The target is a PPM-type phosphatase domain-containing protein: MGIQIDSFIGNRLSNEDYADVFINQQQQLMAVLCDGMGGHNGGEVASRQAVEQLGDLWKTTEITNQDELTSWITTSINRVNAAIYQAGLEQSDLAGMGTTLVAMFCLEKTIIIANVGDSRAYIVNRQHQVEQITEDHSYAHELFLRGEITKQEELNHQQRHMLTRSLGVGRTIEVDLFQKDLTDIRYVFLCSDGLSNNLSESEIVSILNQDTYSKAEKSQALIDQSYKNGSNDNISIVLMDMDQMQEGGS

The starting nanobody, numbered sequentially along its chain: QVQLVETGGGLVQPGGSLRLSCTASGFTFSSYDMYWVRQAPGKGLEWLSGIRASDGETSYARSVKGRFTISRDNAKNTLYLQMNSLQPDDTAVYFCVKAGTYSNDRYYLDYWGQGTQVTVSS

Modelled complex:
């Protein structure tokens, strides 16, 4: 189909990334990727719980308009946040667990992107231009956005690994929402920071423009290149080819 | 039960100083990174300063660097923020925040105090 999911453990002892795709009662697509955090198995539990619970909620919906969708997203992600938070309070081996979440929701002519944390969504248009849709919820990035540090200072900040938002660690969560028109979009992808921190925009474009690569080969090539560039983290991607998402026959 | 109690806020004139304290209980204070965060009326949260448990390394937001100093006293389970050269834009509720423990190089913000009001007014 038009969606490829790949996840690679990398140089870690466990893979705390989790991603999946879900279809609701109106055949509307949600793709979601979560990057889990926490000692022992907490990160794996948090990311899987977030994806599966949001997926279960999505499967039962029929969405008729964008206002309904944005309300549903905010409500549902907060319900998932509360469930993860509660699980961490009830089980000592899960204490302090949390996860990022980045999700795409497909409507007929638009997508909605939801984001909590430092996983990312990107679009690639038909002119081979890459745009990051999401803004990282990290302390260093907030300093950059306020003009207090440069981009280079952000990358080397002593607290660069601190998230300012993540699911399951706070009582409430603020979800960033973005809307994009699909008219000129060739690819949409969601990724964990193991991919994005180790892959330049020119490398993304070069791989995605390989006409002889299947969607699976493009996805794997992005992961492979991130690893070759020195990624030490789990590396995960959900790659969506918008030309292959259309329904109906040829 | 984790508790963080901030004290030392109040009304101060521009150019003045305040020292905030945060008394911690319910966890091994010396094992956790600690942060100061503030929220001005009608604005989002602003991260101000942090101090690392492992080596005492400090960091500061550019808006407060050179004016504010974070410190900790592990024997008293207390976090401090010395605030000098205060300006009206520093008016906010100030929160003490305990970081969560991660198994890798990532962190999250675990527990927050109730906050203490600082008002800078001429």
């Amino acid at each position: 189909m038009g969606i490829q999911i790949d996840s690679f453990i990398g140089n870690r002892l466990s893979n705390e990334d989790y991603a999946d795709v879900f279809i609701n009662q109106q055949q509307q697509l949600m793709a979601v990727l979560c990057d889990g955090m926490g000692g022992h198995n907490g990160g794996e539990v948090a990311s899987r719980q977030a994806v599966e619970q949001l997926g279960d909620l999505w499967k039962t919906t029929e969405i008729t308009n964008q206002d309904e969708l944005t309300s549903w997203i905010t409500t549902s992600i907060n319900r998932v946040n509360a469930a993860i938070y509660q699980a961490g309070l009830e089980q000592s081996d899960l204490a302090g667990m949390g996860t990022t979440l980045v999700a795409m929701f497909c409507l007929e002519k638009t997508i909605i992107i939801a984001n909590v944390g430092d996983s990312r969504a990107y679009i690639v248009n038909r002119q081979h231009q890459v745009e990051q849709i999401t803004e990282d919820h990290s302390y260093a990035h907030e300093l950059f956005l306020r003009g207090e540090i440069t981009k280079q200072e952000e990358l080397n900040h002593q607290q660069r690994h601190m998230l300012t938002r993540s699911l399951g660690v706070g009582r409430t969560i603020e979800v960033d929402l973005f809307q994009k028109d699909l008219t000129d979009i060739r690819y949409v992808f969601l990724c964990s920071d193991g991919l994005s921190n180790n892959l330049s925009e020119s490398e993304i474009v070069s791989i995605l423009n390989q006409d002889t690569y299947s969607k699976a080969e493009k996805s794997q090539a992005l992961i492979d290149q991130s690893y070759k560039n020195g990624s030490n983290d789990n590396i995960s991607i959900v790659l969506m080819d918008m030309d292959q998402m259309q329904e109906g026959g040829s | 039960q984790v508790q963080l109690v901030e004290t030392g806020g109040g009304l101060v004139q521009p150019g003045g100083s305040l020292r905030l304290s945060c008394t911690a209980s319910g966890f091994t204070f010396s094992s956790y990174d600690m942060y100061w965060v503030r929220q001005a009326p009608g604005k989002g949260l602003e991260w101000l300063s942090g101090i690392r448990a492992s080596d005492g390394e400090t960091s500061y937001a550019r808006s407060v660097k050179g004016r504010f100093t974070i410190s900790r006293d592990n024997a008293k389970n207390t976090l401090y923020l010395q605030m000098n050269s205060l300006q009206p834009d520093d008016t906010a509720v100030y929160f003490c925040v305990k970081a969560g423990t991660y198994s890798n190089d990532r962190y999250y913000l675990d527990y927050w105090g109730q906050g203490t009001q600082v008002t800078v007014s001429s």

All structures and binding effects described here are computed predictions; none has been measured.

The first mutant changes the nanobody's glutamate 57 to arginine in CDR2, and arginine 106 to glycine and aspartate 110 to leucine in CDR3. Arg106 forms salt bridges with the target's Asp35, Asp118 and Asp193 and lies against Met37 and Leu163, while Glu57 only grazes target Gln158 and Asp110 target Val169. The mutant ranks worse than the starting design, which serves as the reference until something outranks it. No reliable pose emerges. Losing the salt bridges is a likely cause, though the swaps cannot be judged separately.

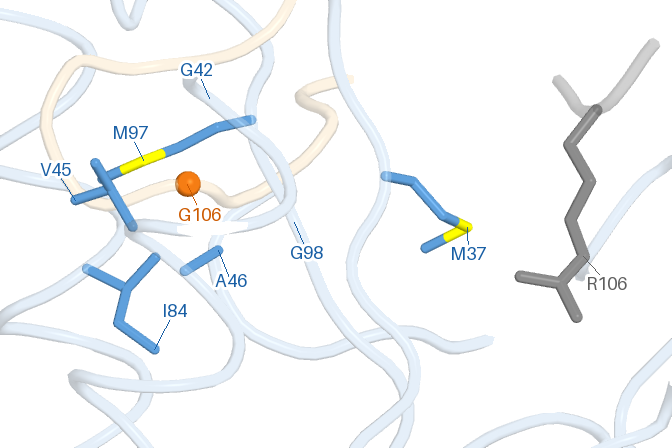
Arginine 106 to glycine, laid onto the reference pose, with the old side chain gray, the new residue orange and target residues, including Met37, Met97 and Gly98, blue. Dashes in these pictures mark polar contacts in a single prediction; the text goes by what most predictions agree on, which may be fewer bonds.

Leucine 109 to isoleucine alters a CDR3 residue that rests on the target's Met162. It ranks worse, and its placement is uncertain. Since the two residues are isomers, shape may be the issue: isoleucine branches closer to the backbone.

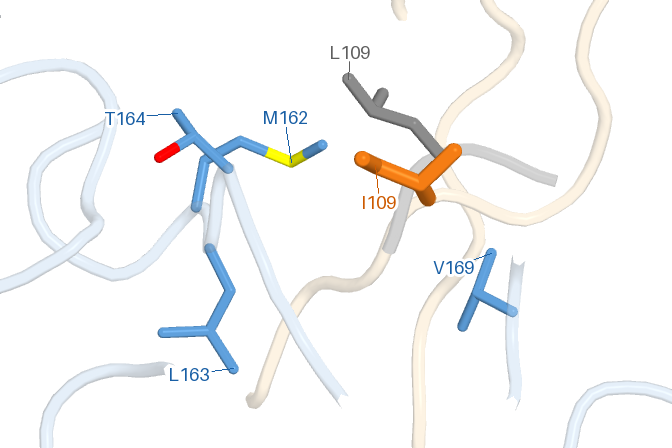
Leucine 109 to isoleucine, with target Met162, Leu163, Thr164 and Val169.

Serine 31 to arginine in CDR1 comes with aspartate 105 to glycine and arginine 106 to tyrosine in CDR3. Ser31 has no lasting contact, Asp105 leans on target His161, and Arg106 pairs with the target's aspartates. This combination ranks far worse and cannot be placed with confidence. Tyrosine offers the acidic cluster no positive charge, which probably matters, but the other swaps may share the blame.

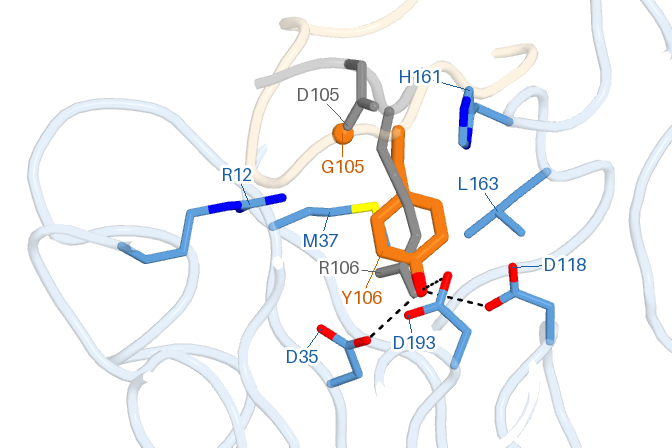
Arginine 106 to tyrosine and aspartate 105 to glycine, with target Asp35, Asp118, His161 and Asp193.

Within CDR3, the next mutant combines asparagine 104 to tryptophan, arginine 106 to alanine and tyrosine 108 to leucine. On either side of the salt-bridging Arg106, Asn104 brushes target Arg12, and Tyr108 lies against target Gly96 and Val169, hydrogen-bonding to the Gly96 backbone. The result ranks far worse, with no dependable pose. Again the missing charge at 106 is a suspect, and again it is not tested alone.

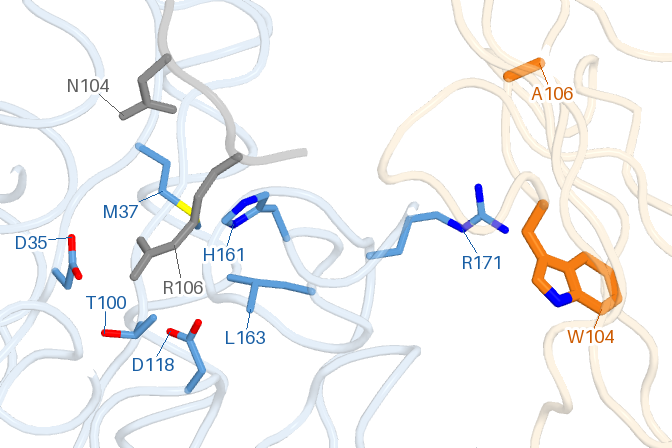
Arginine 106 to alanine and asparagine 104 to tryptophan, laid onto the reference pose near target Asp35, Met37, Asp118 and His161.

Threonine 58 to serine removes a methyl group from a CDR2 residue in light contact with target Gln158. The mutant ranks worse. Its binding mode is unresolved, and so faint a contact does not explain the drop.

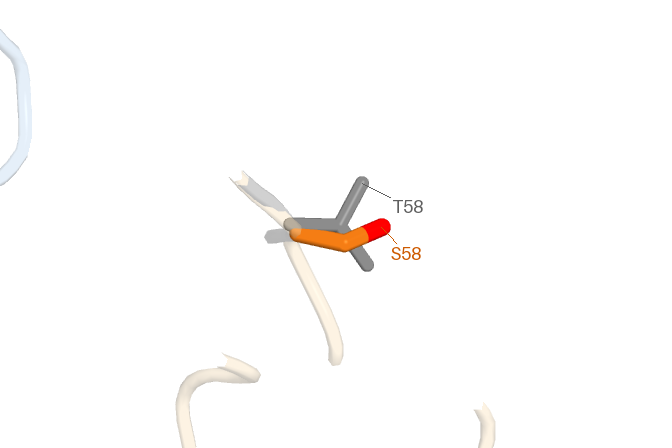
Threonine 58 to serine, laid onto the reference pose, with no target residue near enough to draw.

Tyrosine 35 to isoleucine in CDR1 is joined by tyrosine 108 to histidine and leucine 109 to valine. In the reference, Tyr35 just reaches target Gln159, Tyr108 covers target Gly96 and Val169, and Leu109 meets target Met162. Together the swaps rank far worse and give no trustworthy complex. Valine shares the early branching of the isoleucine tried at 109, although any of these changes could contribute.

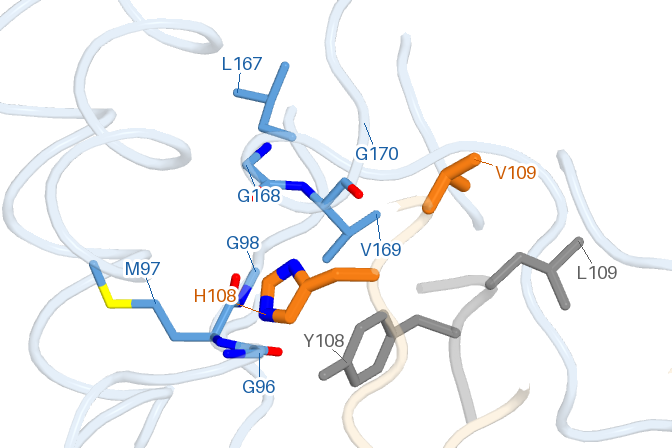
Tyrosine 108 to histidine and leucine 109 to valine, laid onto the reference pose near target Gly96, Met97 and Val169.

Tyrosine 35 to tryptophan, made alone, enlarges the nanobody ring that skims target Gln159. It ranks far worse. The new contacts cannot be read reliably, but so large an effect from a marginal contact suggests that Tyr35 helps shape the nanobody itself, perhaps by supporting CDR3.

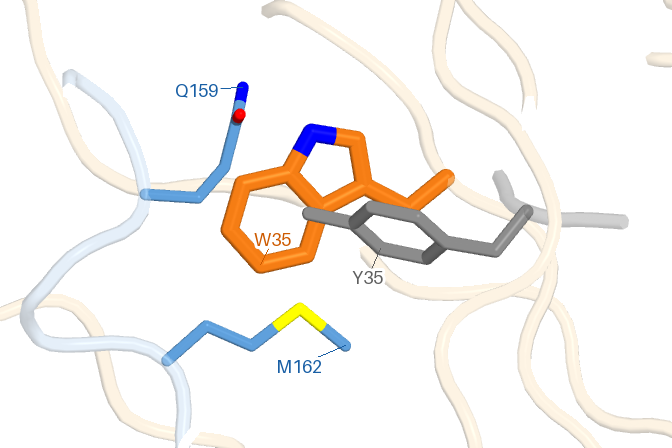
Tyrosine 35 to tryptophan, with target Gln159 and Met162.

Tyrosine 35 to phenylalanine keeps the ring beside target Gln159 and removes only its hydroxyl. This ranks worse than the reference, though less severely than tryptophan. The pose is again uncertain; the comparison suggests that both ring size and the hydroxyl count.

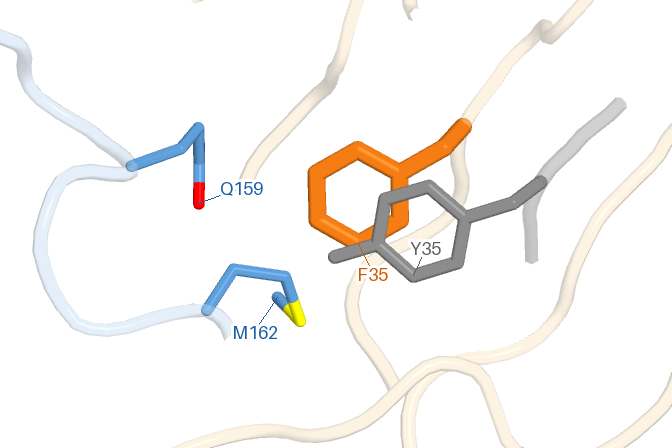
Tyrosine 35 to phenylalanine, with target Gln159 and Met162.

Asparagine 104 to proline changes the CDR3 residue that lightly touches target Arg12. The swap ranks worse and leaves the complex poorly defined. Proline restricts the backbone and lacks asparagine's hydrogen-bond donors, either of which could unsettle the loop leading to Arg106.

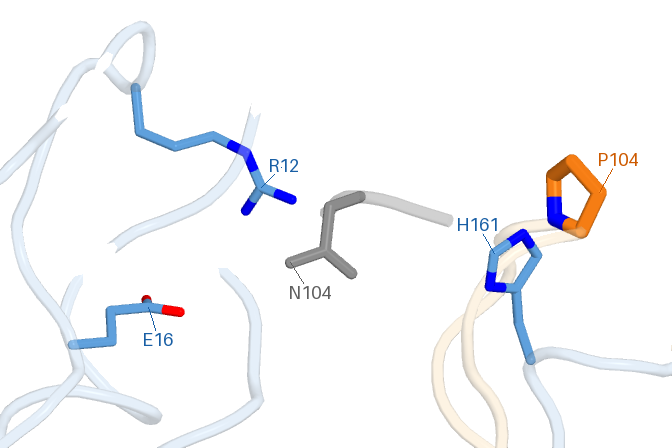
Asparagine 104 to proline, laid onto the reference pose near target Arg12, Glu16 and His161.

Tyrosine 108 to isoleucine replaces the CDR3 ring that sits on target Gly96 and Val169 and bonds to the Gly96 backbone. This mutant ranks better and becomes the reference, so Ile108 is carried forward. Isoleucine gives up Gly96, keeps Val169 and adds the target's Leu163 and Arg165. Elsewhere in the loop, Ser103 settles against target Met37 and Gly38, and Asn104 hydrogen-bonds to target Arg12. A compact aliphatic group probably suits the nonpolar patch formed by Leu163, Val169 and the stem of Arg165.

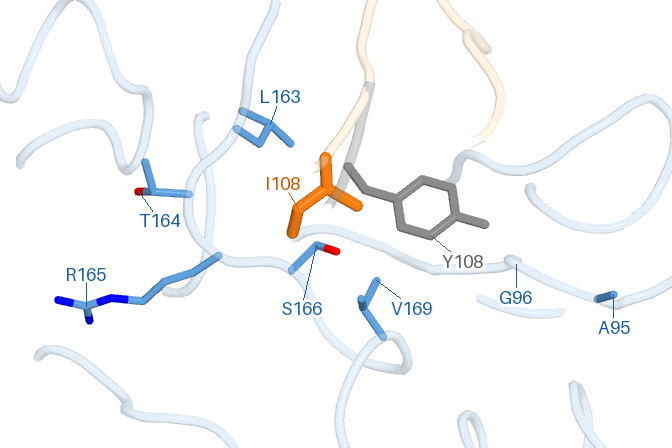
Tyrosine 108 to isoleucine, with target Gly96, Leu163, Arg165 and Val169.

On this background, tyrosine 35 to glutamine puts a flexible amide where the nanobody's ring grazes target Gln159. It ranks far worse, and no convincing pose is found. Polarity alone apparently cannot replace tyrosine, which fits the idea that this position needs a ring of the right size as well as a hydroxyl.

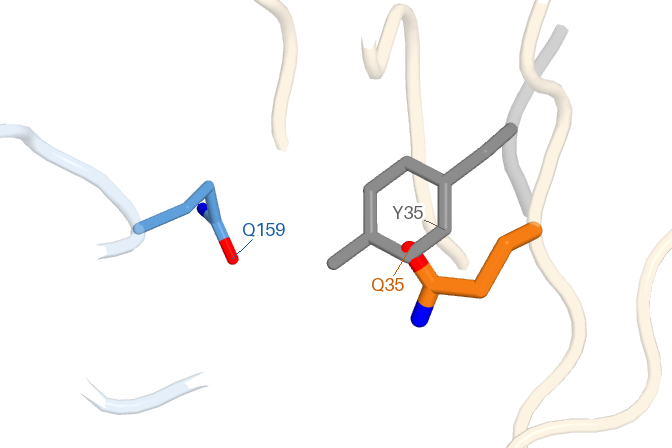
Tyrosine 35 to glutamine, with target Gln159.

Glycine 100 to isoleucine adds a side chain at a CDR3 position with no persistent target contact. The mutant ranks far better, and the reference now carries both Ile100 and Ile108. The new side chain lies against target Gly96. The nanobody's Tyr102 takes over contact with target Met37 and Gly38 from Ser103 and hydrogen-bonds to the Gly96 backbone, while Ser103 also loses a bond to the Gly38 backbone. The gain may come from covering the exposed target glycine, from stiffening CDR3, or from both.

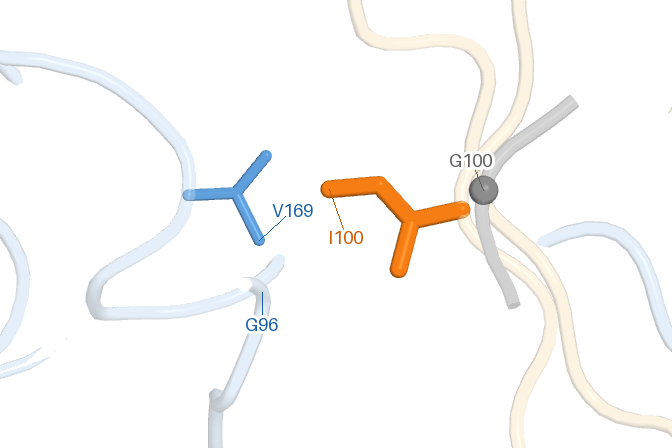
Glycine 100 to isoleucine, with target Gly96 and Val169.

Arginine 106 to lysine changes the group that bridges to target Asp35, Asp118 and Asp193 and touches Met37 and Leu163. It ranks about the same, and the reference keeps arginine. Lysine holds on to Asp118, Asp193 and Leu163 but loses Asp35 and Met37. Set beside the mutants lacking a charge here, this suggests that the acidic cluster needs a long, positive side chain more than arginine specifically.

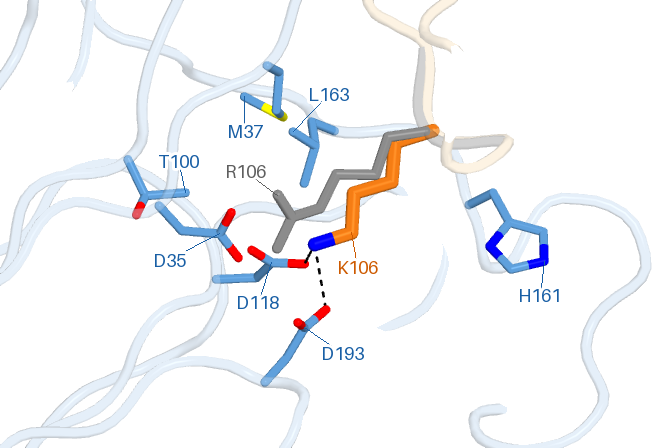
Arginine 106 to lysine, with target Asp35, Met37, Asp118, Leu163 and Asp193.

Another CDR3 mutant combines tyrosine 102 to arginine, serine 103 to glycine and tyrosine 107 to glycine. Tyr102 engages target Met37, Gly38 and Gly96, and Ser103 now hydrogen-bonds to target Arg12. Tyr107 bonds to target Gln159, rests on His161 and Met162, and pairs its backbone with those of His161 and Leu163. The mutant ranks far worse, with no reliable structure to inspect. Losing both rings probably removes much of the packing, and the glycines may loosen the loop, but no single swap can be blamed.

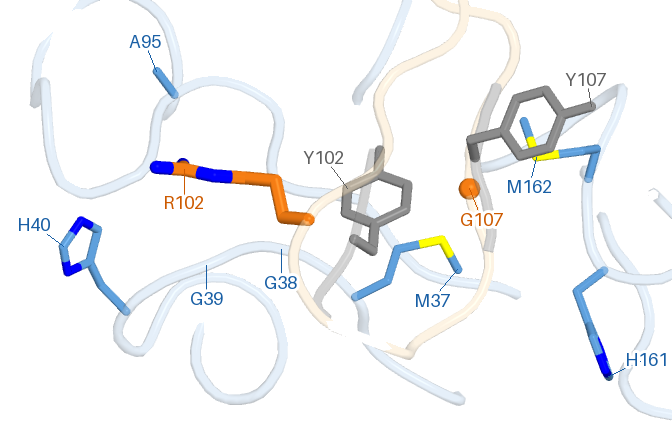
Tyrosine 107 to glycine and tyrosine 102 to arginine, with target Met37, Gly38, His161 and Met162.

Arginine 52 to lysine affects a CDR2 residue that makes no stable contact with the target. The ranking is essentially unchanged, and the swap is not kept. Lysine finds no steady partner either, so conserving a charge outside the contact surface probably changes little.

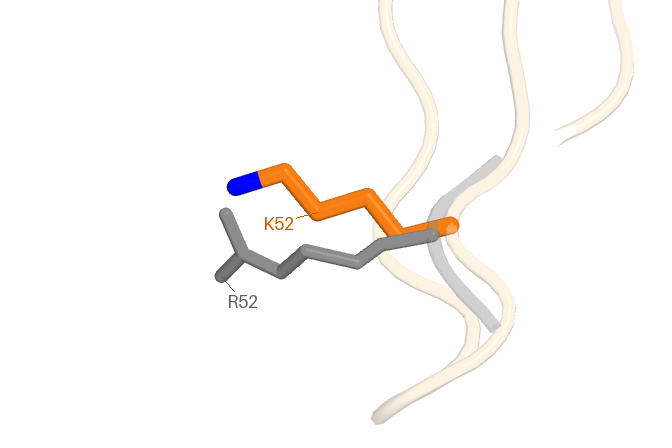
Arginine 52 to lysine, with no target residue near enough to draw.

Also in CDR2, serine 59 to asparagine lengthens a residue at the fringe of target Gln159. It ranks about level with the reference, which retains serine. Asparagine brushes both Gln158 and Gln159 of the target, apparently too lightly to matter.

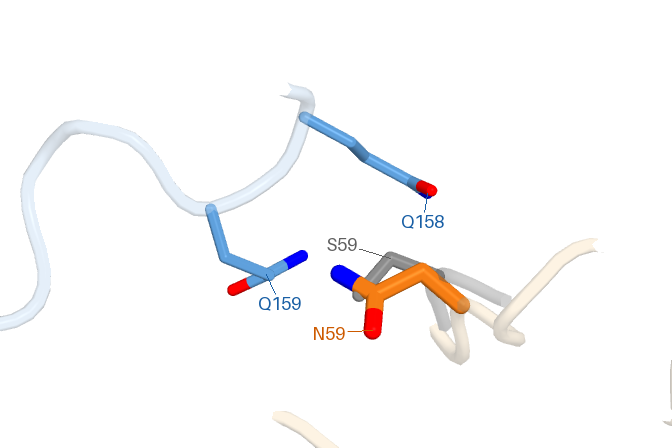
Serine 59 to asparagine, with target Gln158 and Gln159.

Aspartate 33 to asparagine in CDR1 accompanies leucine 109 to phenylalanine and tyrosine 111 to arginine in CDR3. Of the old residues, only Leu109 has a steady target contact, with Met162. The mutant ranks better, and all three swaps enter the reference. Phe109 stays on Met162, Arg111 just reaches Tyr85 and Leu89 in a target helix, and Asn33 makes no lasting contact. Aromatic rings often pack well against methionine, and the other swaps make the nanobody more positive, but their separate contributions are unknown.

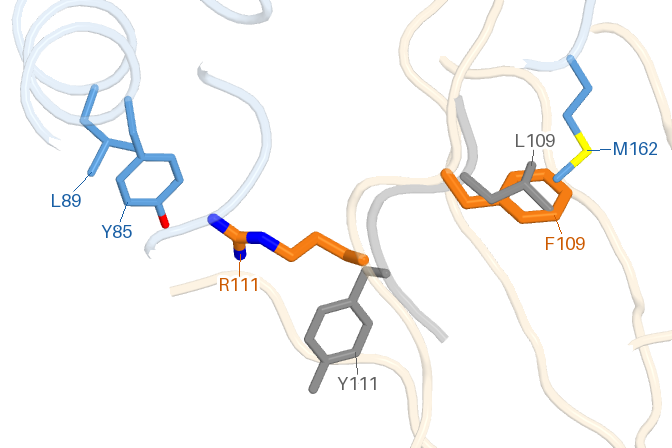
Leucine 109 to phenylalanine and tyrosine 111 to arginine, with target Tyr85, Leu89 and Met162.

This mutant is the best design overall. It differs from the start by Asn33, Ile100, Ile108, Phe109 and Arg111, ranks far better than the start, and has a confidently predicted interface.

Its sequence: QVQLVETGGGLVQPGGSLRLSCTASGFTFSSYNMYWVRQAPGKGLEWLSGIRASDGETSYARSVKGRFTISRDNAKNTLYLQMNSLQPDDTAVYFCVKAITYSNDRYIFDRWGQGTQVTVSS

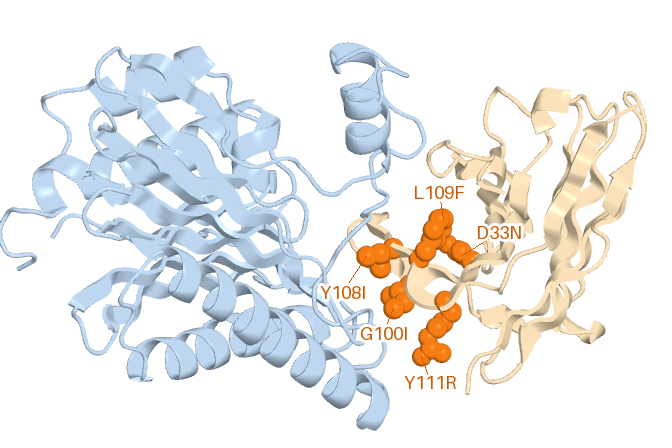
The whole final complex, with the target pale blue, the nanobody pale orange and the side chains that differ from the start as orange spheres.

Against this target, the predictions favor a nanobody that works mainly through CDR3. Position 106 needs a long, positive side chain for the target's cluster of Asp35, Asp118 and Asp193, with arginine and lysine ranking alike. Beside it, Tyr107 pairs backbone to backbone with target His161 and Leu163, and Asp105 rests on His161. Tyr102 covers target Met37 and Gly38 and bonds to Gly96, while Ser103 bonds to target Arg12. The framework adds contacts that no swap tests: Trp47 with target Tyr139 and Gln159, and the Leu45 backbone with target Arg146.

Around the charged anchor, the predictions favor well-fitted nonpolar side chains: isoleucine at 100 over target Gly96, and isoleucine at 108 against target Leu163, Arg165, Ser166 and Val169. Facing target Met162, position 109 takes leucine or phenylalanine, the latter supported only in combination.

They disfavor early branching at 109, proline at 104, and combinations that remove the charge at 106 or the rings at 102 and 107. They also favor keeping the nanobody's Tyr35 and Thr58, since every replacement tried ranks worse even though both make only glancing contact with the target.